The target is glutaredoxin: METIDKIKQQIAENTILLYMKGSPKLPSCGFSSQASQALMACGEKFAYVDILQNPDIRAELPKYAQWPTFPQLWVEGELIGGCDIILEMFQKGELQPLIKEAAARNEGDAE

The starting nanobody, numbered sequentially along its chain: QVQLVESGGGLVQPGRSLRLSCAASGYDISKRLMAWYRQAPGKQRELVASINRFGYTHYADSVKGRFTISRDNGKNTVYLQMNSLKPEDTAVYYCNVAGTEYWGQGTQVTVSS

The predicted pose of the binder on its target:
């Protein structure tokens, strides 16, 4: 499977997906730590990919996403943003409703 | 058929302003992260600014404080206001729907005395 196909599959199969350095329990950089903490505070399960453990994805995702940095938050197949956008949305109380509504739709709610 | 059409480029003197527009057709950008990129001759394409569907923005350090990205979802259009232009801003500017292969044709911005 080509790396680009792997990325497309991850984004399609995971309603809430965070590409990050490290994991939510053991983040490897401050940006990934802050982004994952904000996302965890939203109270819904999410998938992650540790790009330090996946160097092919680290190399290809910025090209695919047209977004040069990590972390990257993808919700329902759409790139929401990186660390600065995630934190700003969290601070303004807009991240949690986005996350909760996405999770509710995944659990079988009609759209 | 999806089209992104950039406009508003031109030749200007340093310190002047330009406003770029990116009109989308055949594709609803209202729920998408939109971006402006630029490419100078002999250089790789670089991200200039982006705006998500909620209006949150990101800027390259080189343009922060001078450029403003905005969107009008009712017109299916994204804008880039470029103030205090420098010769280093000379490039072809492209808009893009993030996470897709949809790109505009580009609009040339030339900043020279």
């Amino acid at each position: 499977m080509e790396t680009i196909d792997k990325i497309k599959q991850q984004i399609a199969e995971n309603t809430i997906l965070l590409y990050m350095k490290g994991s939510p329990k053991l983040p490897s950089c401050g940006f990934s730590s802050q982004a994952s903490q904000a996302l965890m505070a939203c109270g819904e399960k999410f998938a992650y990919v540790d790009i330090l453990q996946n160097p092919d994805i680290r190399a290809e995702l910025p090209k695919y996403a047209q977004w040069p940095t990590f972390p990257q938050l993808w919700v329902e197949g759409e790139l929401i943003g990186g660390c600065d956008i995630i934190l700003e949305m969290f601070q303004k109380g807009e991240l949690q409703p986005l996350i909760k509504e996405a999770a509710a739709r995944n659990e079988g709610d009609a759209e | 058929q999806v089209q992104l059409v950039e406009s508003g480029g031109g030749l200007v003197q340093p310190g002047r302003s330009l406003r770029l527009s990116c009109a989308a057709s055949g594709y609803d950008i209202s729920k998408r992260l939109m971006a402006w990129y630029r490419q100078a001759p002999g250089k790789q394409r670089e991200l200039v600014a982006s705006i998500n569907r909620f209006g949150y923005t990101h800027y390259a350090d080189s343009v922060k404080g001078r450029f403003t990205i905005s969107r009008d979802n009712g017109k299916n259009t994204v804008y880039l206001q470029m103030n205090s232009l420098k010769p280093e801003d000379t490039a072809v500017y492209y808009c893009n729907v993030a996470g897709t292969e949809y790109w505009g044709q580009g609009t040339q911005v030339t900043v020279s005395s």

Every structure, and every rise or fall in binding reported here, is a computed estimate rather than a measurement.

## Design 1: A98Y

A98, in the binder's CDR3, only grazed target A65 and L79. Predicted binding by the A98Y variant trailed far behind that of the starting template. No reliable binding arrangement emerged, possibly because this spot had too little room for a tyrosine ring.

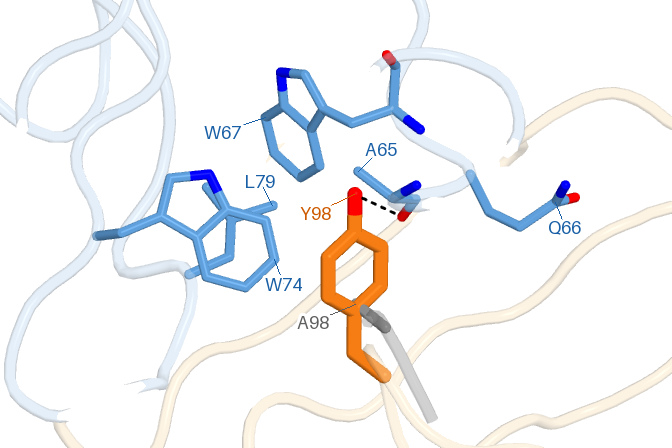
A98Y near target A65, W67 and L79, with the old side chain gray, the new one orange and target residues blue. Dashes in these pictures mark polar contacts in a single prediction; the text goes by what most predictions agree on, which may be fewer bonds.

## Design 2: Y56S

Y56 in CDR2 lay against target I85, E88, M89, K92 and E94, and hydrogen-bonded to E94. As I read the prediction, Y56S was a large loss for binding. The complex could not be modelled with confidence. Serine was presumably too small to cover this broad, mostly helical patch.

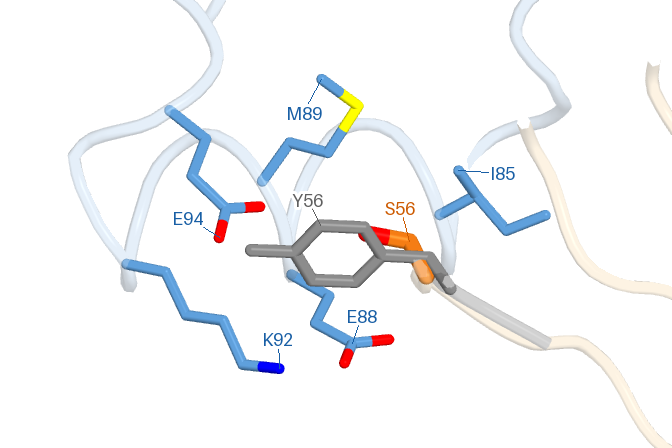
Y56S with target I85, E88, M89, K92 and E94.

## Design 3: G99I

G99 in CDR3 formed a main-chain hydrogen bond with the backbone of target A65. Versus the template, the G99I variant was predicted to be the weaker binder. Its placement was uncertain, but a bulky, branched side chain may have hindered the close approach of the two backbones.

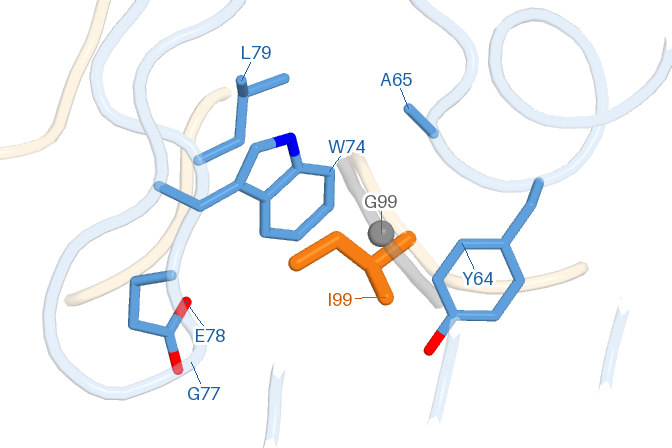
G99I near target Y64, A65, W74 and L79.

## Design 4: S50Y+Y56R

S50 in CDR2 rested against target W67, while Y56 covered the patch around target I85 and M89. With S50Y+Y56R, computed binding came out much weaker than for the template. No dependable complex was obtained. Tyrosine may have crowded W67, or arginine may have replaced the ring at 56 poorly.

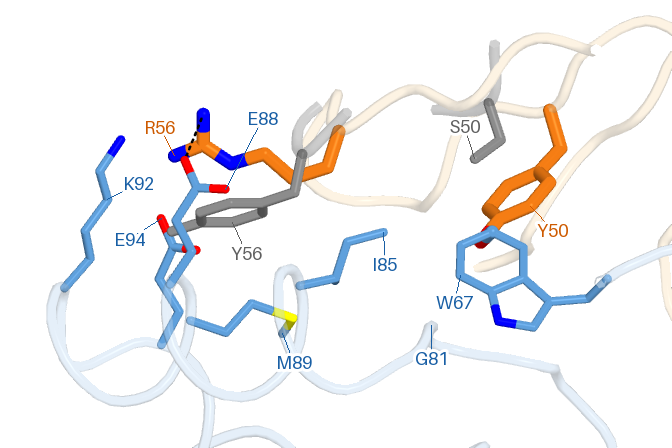
S50Y+Y56R with target W67, I85, E88, M89 and E94.

## Design 5: L33A+N96D

L33 in CDR1 contacted target W67 and L79, and N96 in CDR3 contacted target Q66. Modelled binding by the L33A+N96D variant fell well short of the template's. The binder found no convincing position. Reduced hydrophobic contact at 33 and a partly buried charge at 96 were both plausible causes.

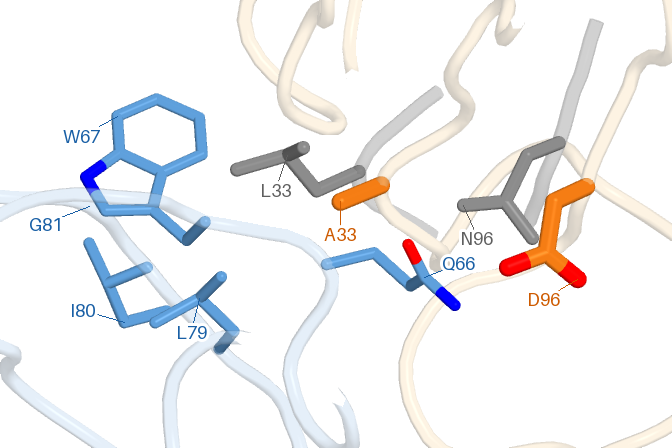
L33A+N96D with target Q66, W67 and L79.

## Design 6: S50Y+Y56L

This design again replaced S50, beside target W67, and Y56, on the target's I85 and M89 patch. I took S50Y+Y56L to be a large predicted loss for binding, again without a trustworthy structure. The S50Y shared with design 4 was a suspect, but neither design separated it from the removal of the ring at 56.

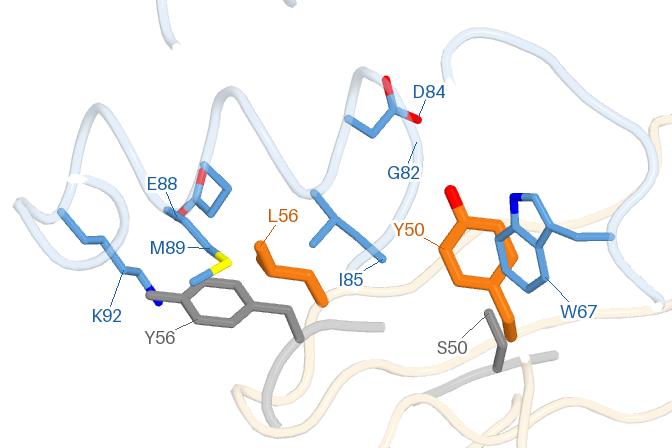
S50Y+Y56L with target W67, I85, E88 and M89.

## Design 7: Y56F+G99A

Y56 offered a ring to the target's helical patch and a hydrogen bond to E94, while G99 bonded to the target's A65 backbone. Versus the template, Y56F+G99A was predicted to be the stronger binder, and it became the new template.

F56 kept the same neighbors without the hydrogen bond, suggesting that the ring mattered more than the hydroxyl. A99 retained the backbone bond and added contact with target A65 and W74, so a methyl apparently fitted where isoleucine had not. Binder H58 also settled against target D84. Neither substitution could be credited alone.

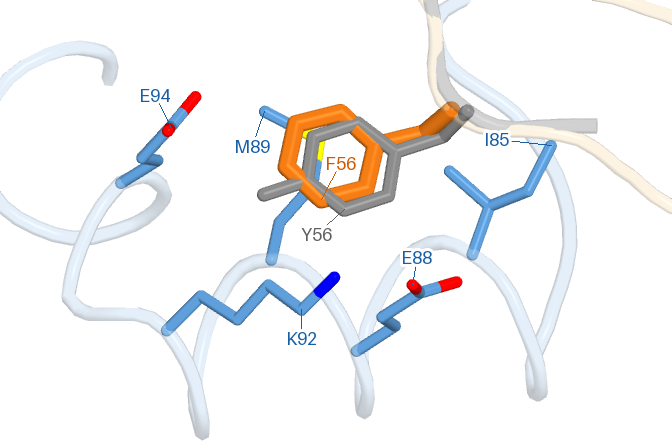
Y56F with target I85, E88, M89, K92 and E94.

## Design 8: Y59G

Y59 in CDR2 made only marginal contact with target D84. With Y59G, expected binding came out weaker than for the template. G59 had no persistent target contact, and neighboring H58 lost its packing against D84. Glycine may have loosened the segment that positioned this histidine.

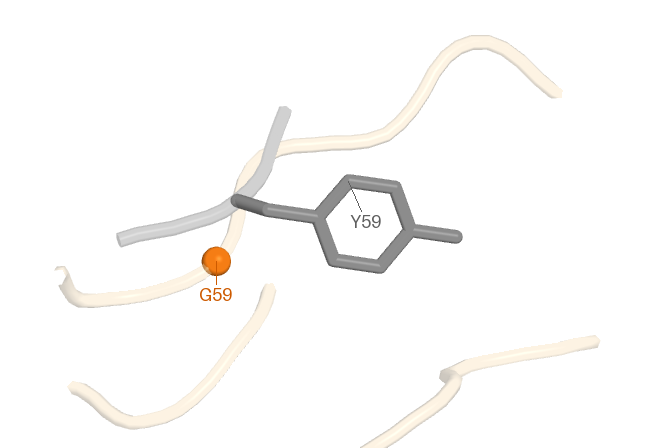
Y59G, with no target residue close enough to be drawn.

## Design 9: L33Y+T100E

L33 sat against target W67 and L79, and T100 in CDR3 brushed target Y64 and Q66. Predicted binding by the L33Y+T100E variant lagged far behind the template's. The model gave no firm placement. Tyrosine may have overfilled the space at 33, although the new charge at 100 could also have been responsible.

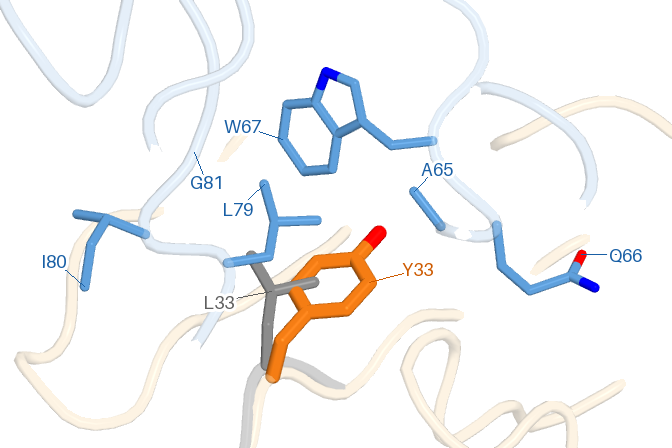
L33Y, laid onto the earlier design's pose, near target W67, L79 and I80.

## Design 10: H58V

H58 in CDR2 touched target W67, D84 and I85 and hydrogen-bonded to D84. To my eye, the calculation made H58V a major loss for binding. The predicted complex was unreliable. Valine is shorter and has no side-chain hydrogen-bond donor, which probably made it a poor partner for the aspartate.

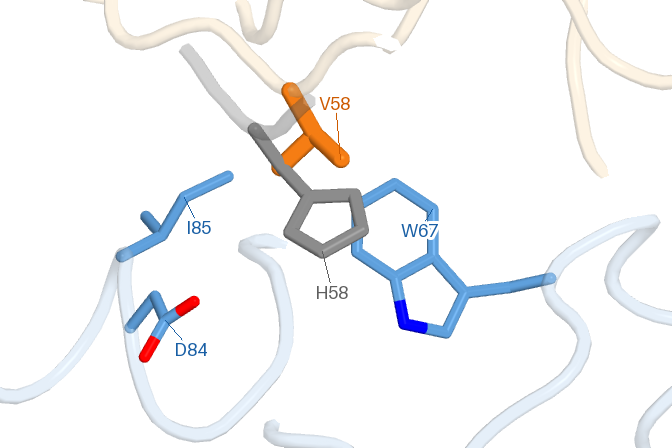
H58V with target W67, D84 and I85.

## Design 11: R32K

R32 in CDR1 lay against target E78 and formed a salt bridge with it. Versus the template, the R32K variant was the stronger binder in the prediction, and it was carried forward. Lysine preserved both interactions, so the contacts did not explain the gain.

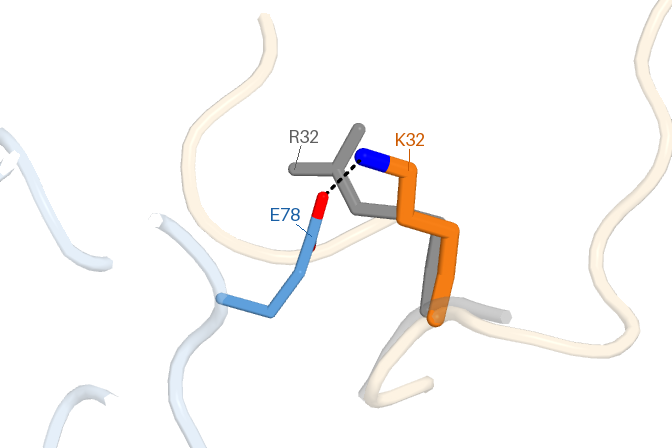
R32K with target E78.

## Design 12: L33M+T57R

L33 met target W67 and L79, while T57 in CDR2 skimmed target D84 and I85. With L33M+T57R, modelled binding came out stronger than for the template, and both substitutions were kept.

M33 held the same partners, R57 extended its light contact to target E88, and binder T100 gained a backbone hydrogen bond to target Q66. Flexible methionine may have fitted better, or arginine may have complemented the nearby acidic residues, though no salt bridge appeared.

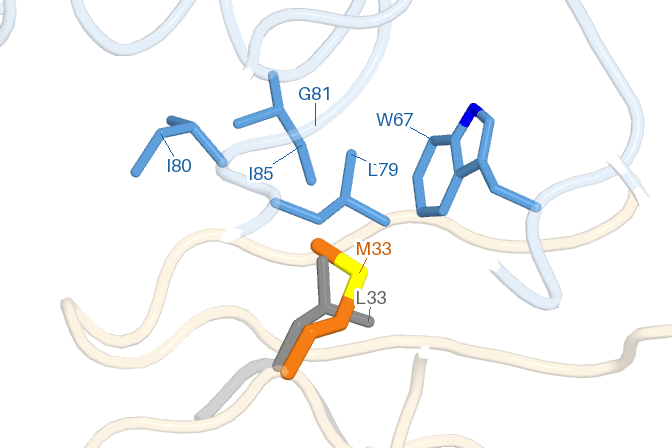
L33M with target W67, L79, I80 and I85.

## Design 13: E101G

E101 in CDR3 had no lasting contact with the target. Computed binding by the E101G variant surpassed that of the template, which it replaced. G101 made a backbone hydrogen bond to target Q66, while framework Y37 lost its packing there. Glycine's flexibility may have allowed the new bond, and removing a negative charge near an acidic target may also have helped.

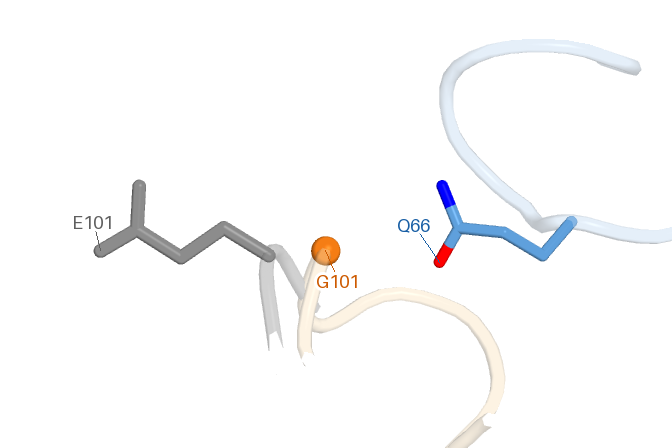
E101G with target Q66.

## Design 14: K32H+G101Y

K32 formed the salt bridge to target E78, and G101 bonded through its backbone to target Q66. As I saw it, K32H+G101Y was a large predicted loss for binding.

H32 made only a hydrogen bond to E78, and Y101 just reached target I4 and Y64. Binder positions 99, 100 and 101 all lost their backbone bonds to Q66. Added packing of binder Y37 on Q66 and A99 on Y64 apparently did not compensate. Either the missing charge pair or the disturbed loop could have explained the drop.

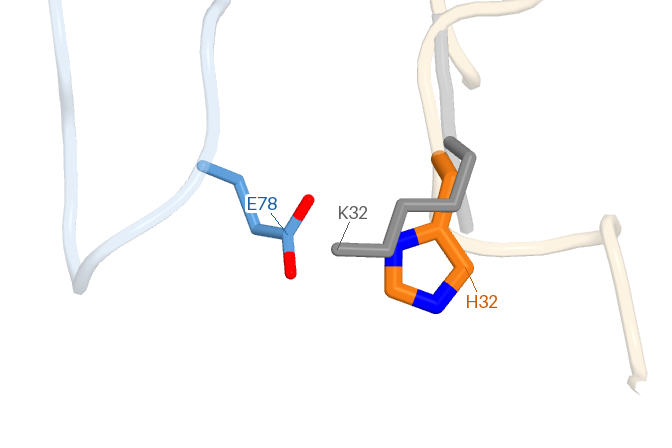
K32H with target E78.

## Design 15: K32N+H58T

K32 paired with target E78, while H58 bonded to target D84 and touched W67 and I85. Versus the template, the K32N+H58T variant was expected to be much the weaker binder. N32 lost steady contact with the target, and T58 kept W67 and I85 but not D84. Giving up both acidic partners likely outweighed a new hydrogen bond from binder N96 to target Q66.

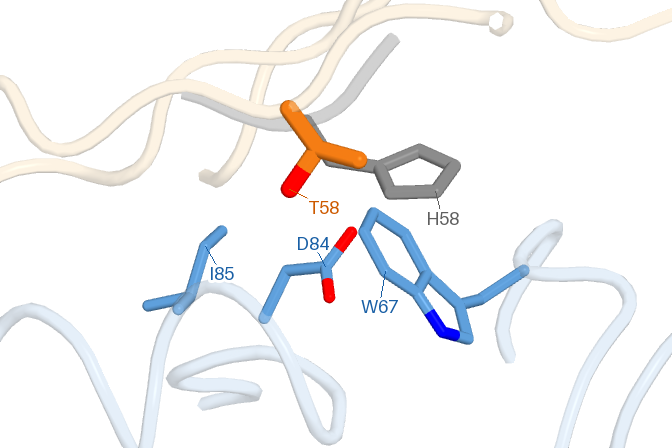
H58T with target W67, D84 and I85.

## Design 16: R53F

R53 in CDR2 had no regular target partner. With R53F, predicted binding came out far weaker than for the template. F53 only grazed target E78 and I80, which left the loss unexplained. Arginine may have supplied longer-range attraction to the acidic surface.

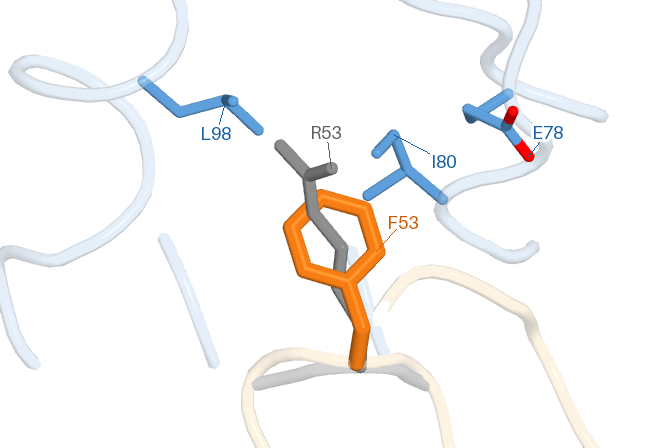
R53F near target E78, I80 and L98.

## The final design and the target's preferences

The best was design 13, carrying R32K+L33M+Y56F+T57R+G99A+E101G. It had a confidently modelled interface and far stronger predicted binding than the starting nanobody.

Its sequence: QVQLVESGGGLVQPGRSLRLSCAASGYDISKKMMAWYRQAPGKQRELVASINRFGFRHYADSVKGRFTISRDNGKNTVYLQMNSLKPEDTAVYYCNVAATGYWGQGTQVTVSS

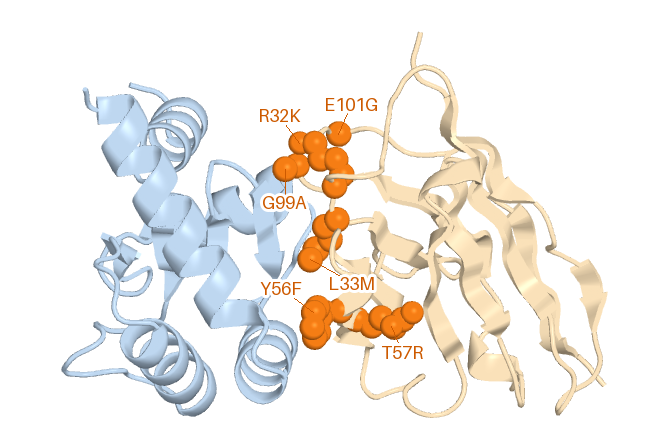
The final complex, with the target pale blue, the binder pale orange and the side chains that differ from the start as orange spheres.

The predictions favored an aromatic ring at binder position 56 over target I85 and M89, and a medium-sized hydrophobic side chain at 33 against target W67 and L79. They also favored partners for the target's acids: a positive charge at 32, preferably lysine, for E78, and histidine at 58 for D84. In CDR3, they favored small residues at 98, 99 and 101, with the backbone from 99 to 101 hydrogen-bonding to target A65 and Q66.

Binder Y37, N96 and W103 also engaged target Q66, while L47 met P68, N52 bonded to the I80 backbone, and F54 contacted M89 and L98. None of these was tested alone.

The predictions argued against bulk at 98 or 99, serine at 56 and valine at 58. They also disfavored Y59G and R53F, although the original residues made little or no direct contact. Tyrosine at 33, 50 or 101 and acids at 96 or 100 looked unpromising too, but appeared only in paired substitutions.